Client: My target is a Bacillus transcription regulation protein, possibly just one domain of it: MKKVLSDREKEVAVLIARGLKDVEIARELFISRRRVGELVASIKRKLEIHSRVQIGIAAYFLGLITFEFNFNHGNHEGVAMINS

My starting nanobody is: QVQLQESGGGLVQPGGSLRLSCAASGFTFSSYLINWVRQAPEKGLEWVSAISFISGSTYYKDSVKGRFTVSRDNAKNTLYLQMNSLKPEDAAQYYCAKRDVGPFSNVEYRGQGTQVTVSS

Predicted complex (target, then binder):
Amino acid sequence: MKKVLSDREKEVAVLIARGLKDVEIARELFISRRRVGELVASIKRKLEIHSRVQIGIAAYFLGLITFEFNFNHGNHEGVAMINS
Amino acid sequence: QVQLQESGGGLVQPGGSLRLSCAASGFTFSSYLINWVRQAPEKGLEWVSAISFISGSTYYKDSVKGRFTVSRDNAKNTLYLQMNSLKPEDAAQYYCAKRDVGPFSNVEYRGQGTQVTVSS
Repeated sequence: MKKVLSDREKEVAVLIARGLKDVEIARELFISRRRVGELVASIKRKLEIHSRVQIGIAAYFLGLITFEFNFNHGNHEGVAMINS
Repeated sequence: QVQLQESGGGLVQPGGSLRLSCAASGFTFSSYLINWVRQAPEKGLEWVSAISFISGSTYYKDSVKGRFTVSRDNAKNTLYLQMNSLKPEDAAQYYCAKRDVGPFSNVEYRGQGTQVTVSS
């Protein structure tokens, strides 16, 4: 039960957190779309989750990625920056 | 402000070697796959090599396999390209490239490039 994500699975999780679709992940990591699906299934099994959104949340929780949200143009309002 | 700065280019004879470096700042380098691309006169950008950010998996254009080695040092925010057995057709401006793909961005960032010239 105490399974650690492989390096490849961590990369997939990061890309999911960035909002990439499976075909885009496959292109980015130079692997087949089928292989991406296998990695996604493995991530879900290891983390005991069942949704793609949860994979993205897990990537952030595990410290694999940070987000920077650009809600403002930065000229005249305060900017809420989630750690980059 | 994503910044990429390539260096290490120069003039070499056919069969020679060069080692290119790409210094990165302004983003979390360890979270991005980084590409090497090149551009010769009269040609568009040509993909050369890539290295993934956690697994360290490397990828090469067929014409450079066995001659070029891509590597990265995440602690130094630096990407490298070791180029051996250089041929005239390898002469180009070389760039490291970061793609920022996501719901808010689909942008490619590159530095100024570094020139590789191969002549006898």

Where does it sit?

Consultant: On a mostly helical surface. Numbering each chain sequentially, with no antibody scheme, binder CDR2 residues 52 to 55 hydrogen-bond to target E11. Binder L33, W47, A50 and Y59 surround target F30, while CDR1 meets target R18 and CDR3 reaches target L20. Every structure and binding outcome here is computed, with nothing measured.

Client: Is I54F a gain or a loss for binding, in your view?

Consultant: Seemingly neither; the prediction is a wash. The ring keeps isoleucine's contacts with target D7, K10 and E11 and adds V14 and L64. Even with new hydrogen bonds from CDR1, this brings no clear benefit, so the start remains the working design.

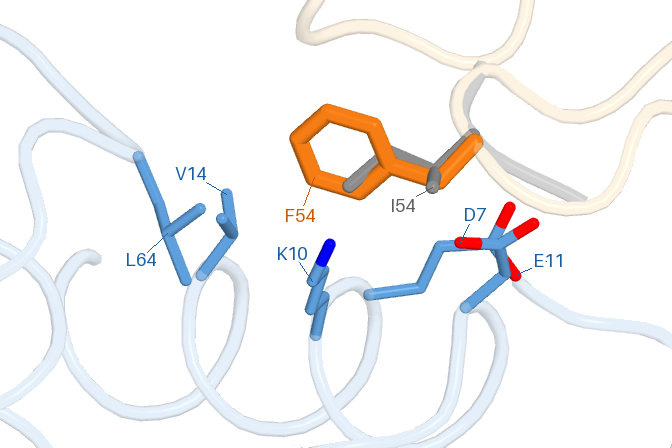
I54F beside target D7, K10, E11, V14 and L64, with the old side chain gray, the new one orange and target residues blue. Here and below, any dashes link polar atoms that lie close in one sampled model; a bond that most other predictions lack is treated as absent in the text.

Client: Would ordering Y32N+S52Y+F53S give me a better binder?

Consultant: No, a far worse one is predicted, with no reliable pose. Binder Y32 normally rests on target R18, and binder S52 and F53 engage target E11. Crowding at 52 or losing the rings could be responsible, but the mutations can't be separated.

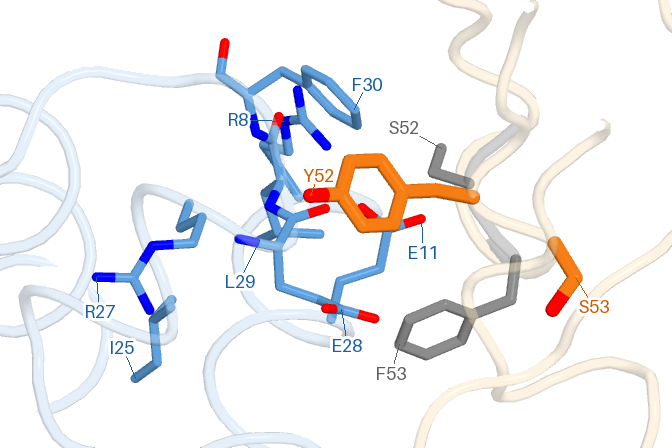
S52Y and F53S laid onto the earlier design's pose, near target R8, E11, L29 and F30.

Client: Explain what I54H+S55R does to binding.

Consultant: It severely impairs predicted binding, and the nanobody can't be placed with confidence. Both original residues hydrogen-bond to target E11. Arginine might seem a natural partner for glutamate, but I suspect this turn depends more on fit than charge.

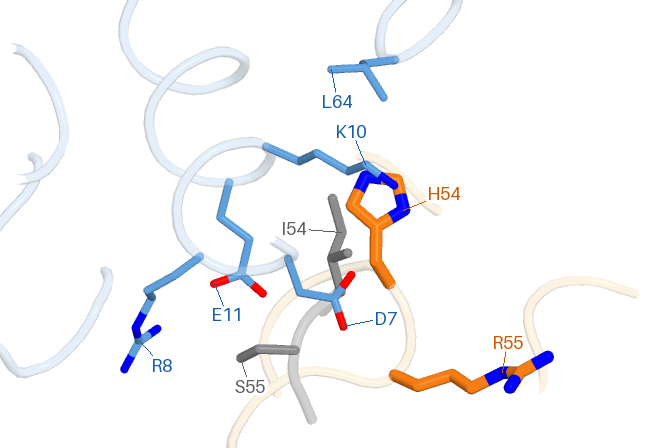
I54H and S55R with target D7, R8, K10, E11 and L64.

Client: Is Y32F a gain or a loss?

Consultant: A wash, as modelled. Either ring lies against target R18, suggesting that the hydroxyl is dispensable.

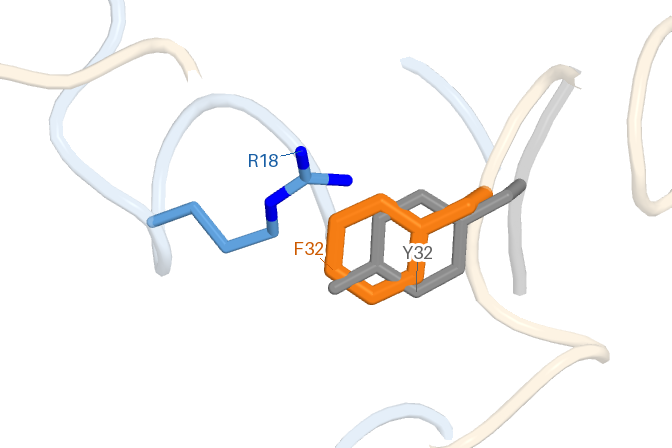
Y32F beside target R18.

Client: Would L33R give me a better binder than I have now?

Consultant: No, a worse one is expected. Arginine keeps leucine's contact with target F30 and adds a salt bridge and a backbone hydrogen bond to target E28. Those contacts don't explain the loss, though partly burying a charge may be costly.

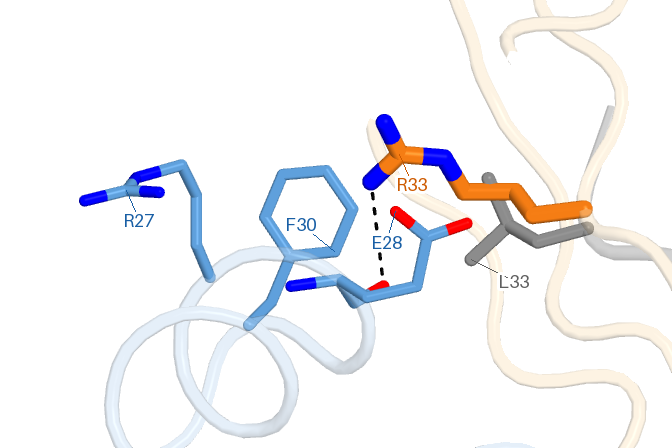
L33R with target R27, E28 and F30.

Client: What does T28L do to binding?

Consultant: It leaves predicted binding unchanged. Threonine only grazes target T66, whereas leucine settles against target I65, apparently too peripheral a contact to matter.

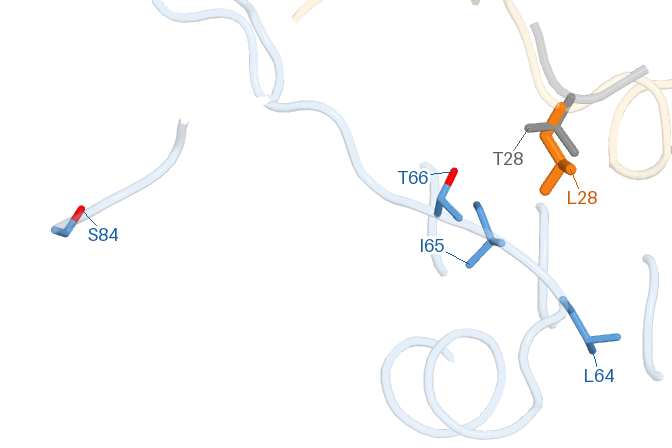
T28L near target L64, I65, T66 and S84.

Client: Would you call L33T a gain or a loss?

Consultant: A predicted loss. Threonine touches target E28 and hydrogen-bonds to its backbone, but gives up leucine's hydrophobic contact with target F30. In this design, that looks like a poor trade.

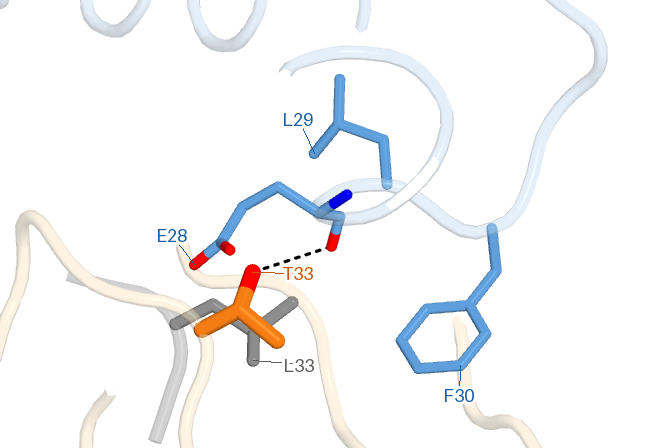
L33T with target E28, L29 and F30.

Client: Would ordering S52N+F53Y+Y59I get me a better binder?

Consultant: No, a much worse one by prediction, and no dependable pose emerges. Two partners of target E11 change together, and isoleucine can't replace the hydrogen bonds from binder Y59 to target R8 and the L29 backbone. Any of these might contribute.

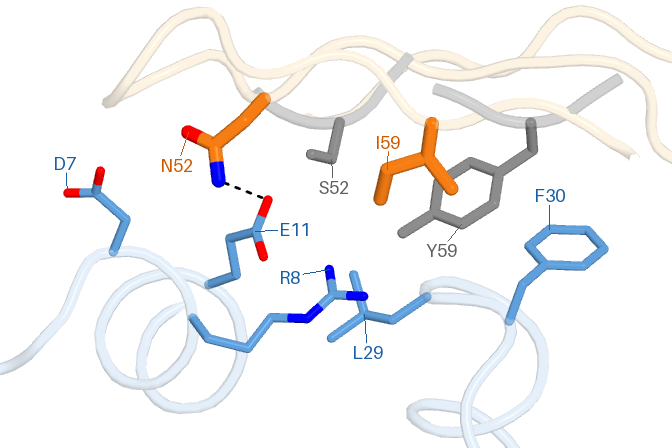
Y59I and S52N with target D7, R8, E11, L29 and F30.

Client: Explain the effect of F53V+G56A.

Consultant: It badly impairs modelled binding, leaving the pose uncertain. Binder F53 normally covers target E11 and V14, while binder G56 just brushes that glutamate. Valine may fill too little space, or the turn may need glycine's flexibility.

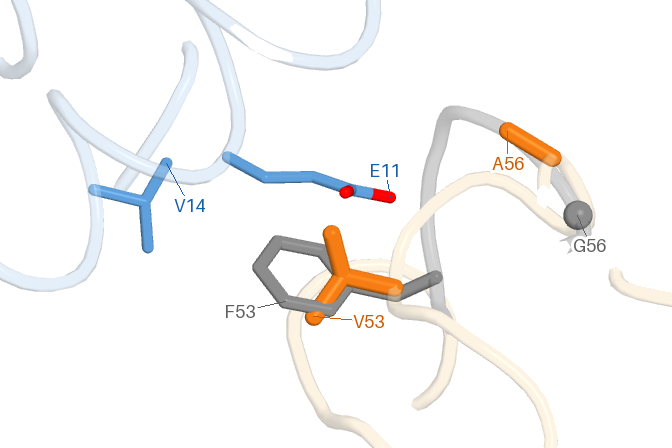
F53V and G56A laid onto the earlier design's pose, beside target E11 and V14.

Client: Is Y59Q+V101L a gain or a loss?

Consultant: Neither, the predictions suggest. Glutamine stays on target F30 but drops tyrosine's hydrogen bonds, and leucine only skims target R18 and L20, where valine rests against L20. Those lost contacts seem not to be essential.

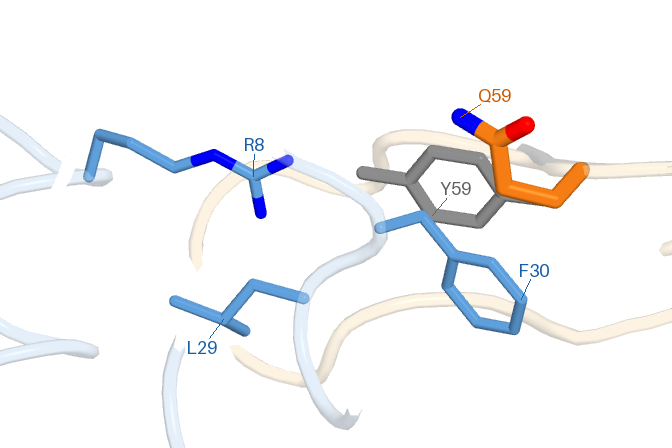
Y59Q with target R8, L29 and F30.

Client: Would T28S give me a better binder?

Consultant: No, an equivalent one is expected. Threonine's faint touch on target T66 gives way to no lasting contact. The working design is still the starting sequence.

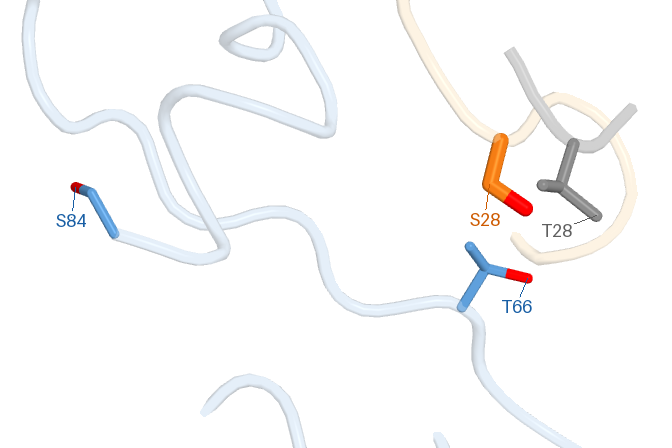
T28S near target T66 and S84.

Client: What does S31I+V101Y do to binding?

Consultant: It enhances predicted binding, and the pair enters the working design. Isoleucine gives up serine's hydrogen bond to the target L64 backbone, keeps its own backbone bond to target R18, and nestles against V14, R18 and I65 there. Tyrosine extends valine's contact with target L20 to E24 and E28, hydrogen-bonding to the latter.

Elsewhere, binder L33 and F53 gain contact with target E28 and L15 respectively, and binder R99 comes close to the like-charged target R27. Filling a hydrophobic patch and reaching an acidic one could both help, but neither mutation is isolated.

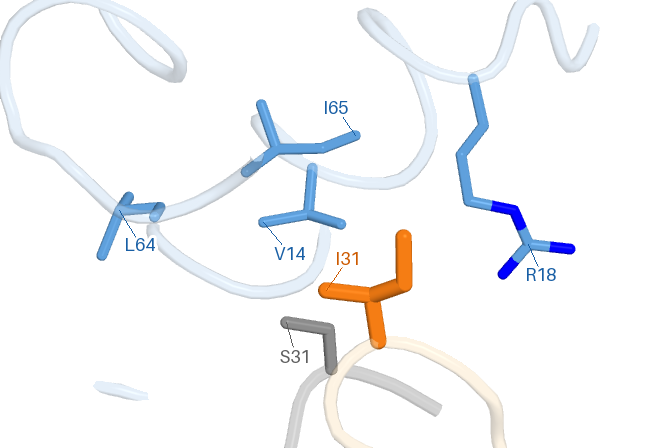
S31I with target V14, R18, L64 and I65.

Client: On this background, is L33T a gain or a loss?

Consultant: A computed wash, so leucine stays. Threonine again trades target F30 for a bond to the target E28 backbone. Perhaps having binder Y101 on that same glutamate makes the exchange less costly.

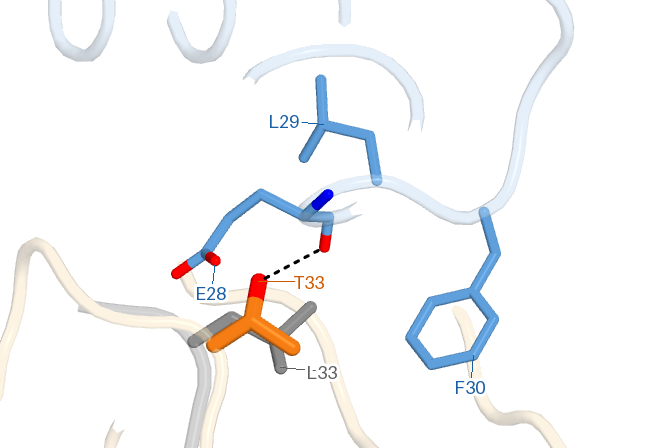
L33T beside target E28, L29 and F30.

Client: Would ordering N35W improve my binder?

Consultant: No, this candidate is predicted to be worse. Asparagine hardly reaches target F30, while tryptophan presses against it. Other binder residues already surround that ring, so the added bulk may crowd them.

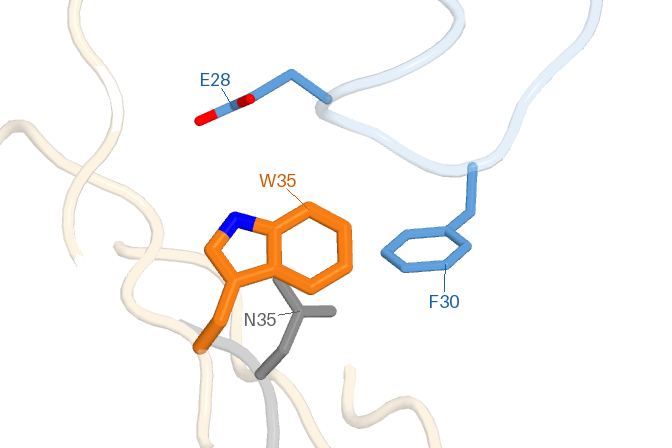
N35W with target E28 and F30.

Client: Explain what S52T+S57Y+Y109T does.

Consultant: It enhances modelled binding, and all three join the working design. Binder T52 preserves serine's hydrogen bond to target E11. Binder Y57 lies against target R8, which serine scarcely reaches, and position 109 has no stable target contact before or after. An aromatic face against arginine is a plausible benefit, though the credit belongs to the set.

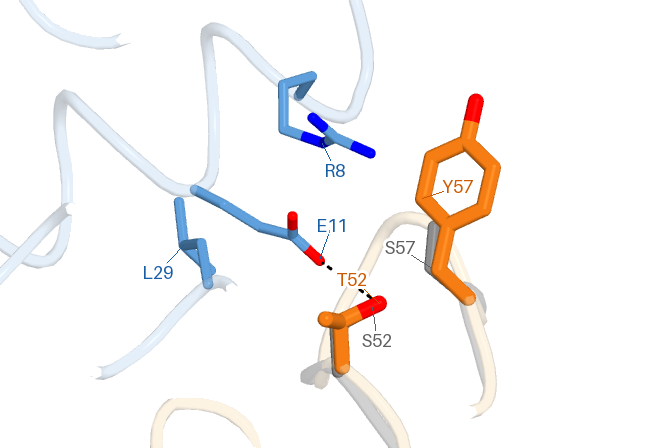
S52T and S57Y with target R8, E11 and L29.

Client: With those in place, is L33T a gain or a loss?

Consultant: A predicted gain, and it is carried forward. Threonine again leaves target F30 and bonds to the target E28 backbone, but now binder T52 also gains contact with target L29. The two threonines may let this stretch fit more closely, which would explain why the same mutation fares differently alongside binder S52.

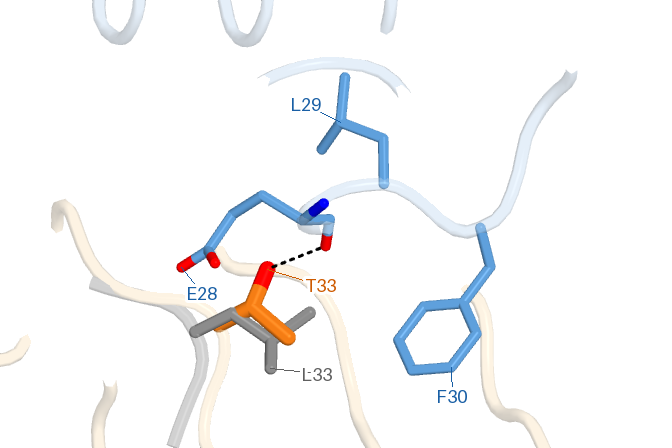
L33T shown with target E28, L29 and F30.

Client: Would Y32W+F53I+Y57D give me a better binder?

Consultant: No, a far worse one is expected. Tryptophan stays on target R18, and aspartate replaces tyrosine's packing on target R8 with a salt bridge. However, binder position 53 loses target L15 and its backbone bond to target E11. Binder T33 and Y59 also lose their bonds to the target backbone, suggesting a wider shift that the charge pair can't offset.

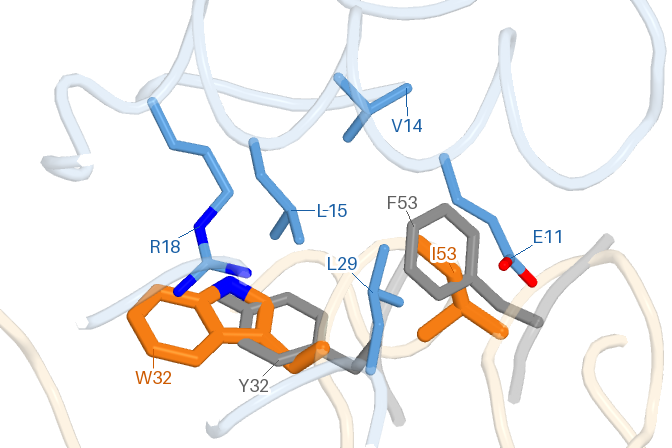
F53I and Y32W with target E11, V14, L15, R18 and L29.

Client: What does S105G do to binding?

Consultant: It leaves computed binding unchanged. Neither residue at this CDR3 position holds any steady contact with the target, and serine stays.

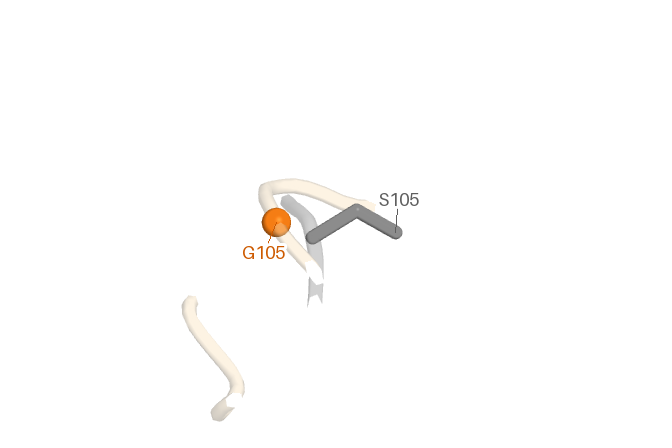
S105G, with no target residue near enough to draw.

Client: Is R99Y a gain or a loss, in your view?

Consultant: Seemingly neither, going by the prediction. Tyrosine removes the positive charge near target R27 and makes a backbone hydrogen bond to target R18. That sounds favorable, but the repulsion may be mild to begin with, and arginine stays.

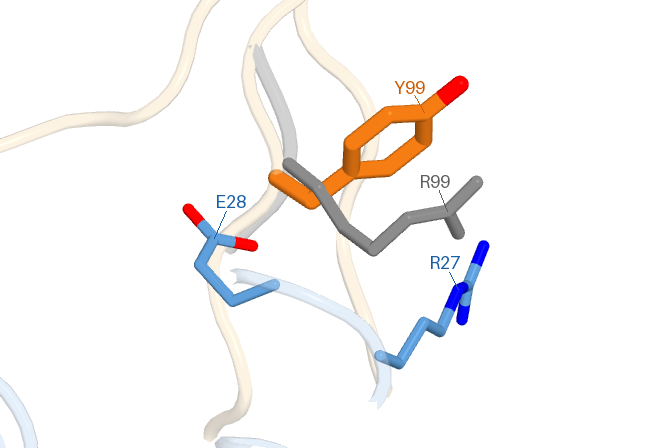
R99Y with target R27 and E28.

Client: Which candidate is best overall?

Consultant: The working design with S31I+L33T+S52T+S57Y+V101Y+Y109T, which is predicted to bind far better than the start and has a confidently modelled interface. Its sequence is: QVQLQESGGGLVQPGGSLRLSCAASGFTFSIYTINWVRQAPEKGLEWVSAITFISGYTYYKDSVKGRFTVSRDNAKNTLYLQMNSLKPEDAAQYYCAKRDYGPFSNVETRGQGTQVTVSS

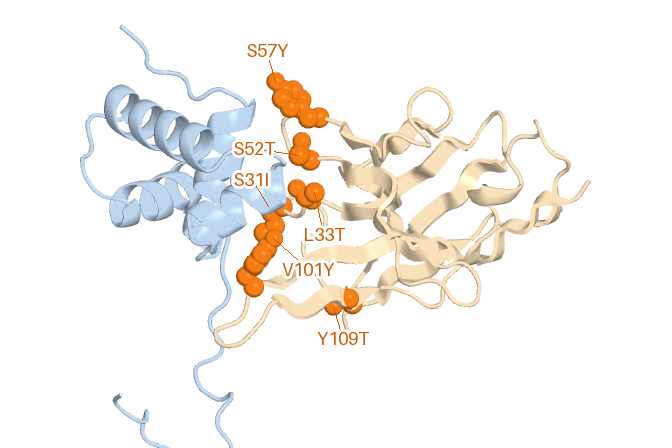
The whole final complex, with the target pale blue, the binder pale orange and side chains that differ from the start as orange spheres.

Client: So what does this target want from a binder?

Consultant: The predictions favor a CDR2 turn that wraps target E11 in hydrogen bonds, with small hydroxyl residues at binder 52 and 55, phenylalanine at 53 and a hydrophobic residue at 54. Binder W47, A50 and Y59 cover target F30, and an aromatic ring at 32 meets target R18.

Around that core, they favor binder I31 against target V14 and I65, binder Y101 across target L20, E24 and E28, and binder Y57 on target R8, though each is supported only as part of a group. Threonine at binder 33 is favored only once the other retained mutations are present, so a rejected mutation can deserve another look when its neighbors change.

They show little preference among the residues tried at binder 28, 99 and 105. They disfavor arginine at 33, tryptophan at 35 and, most strongly, combinations that replace binder F53 or put histidine and arginine at 54 and 55.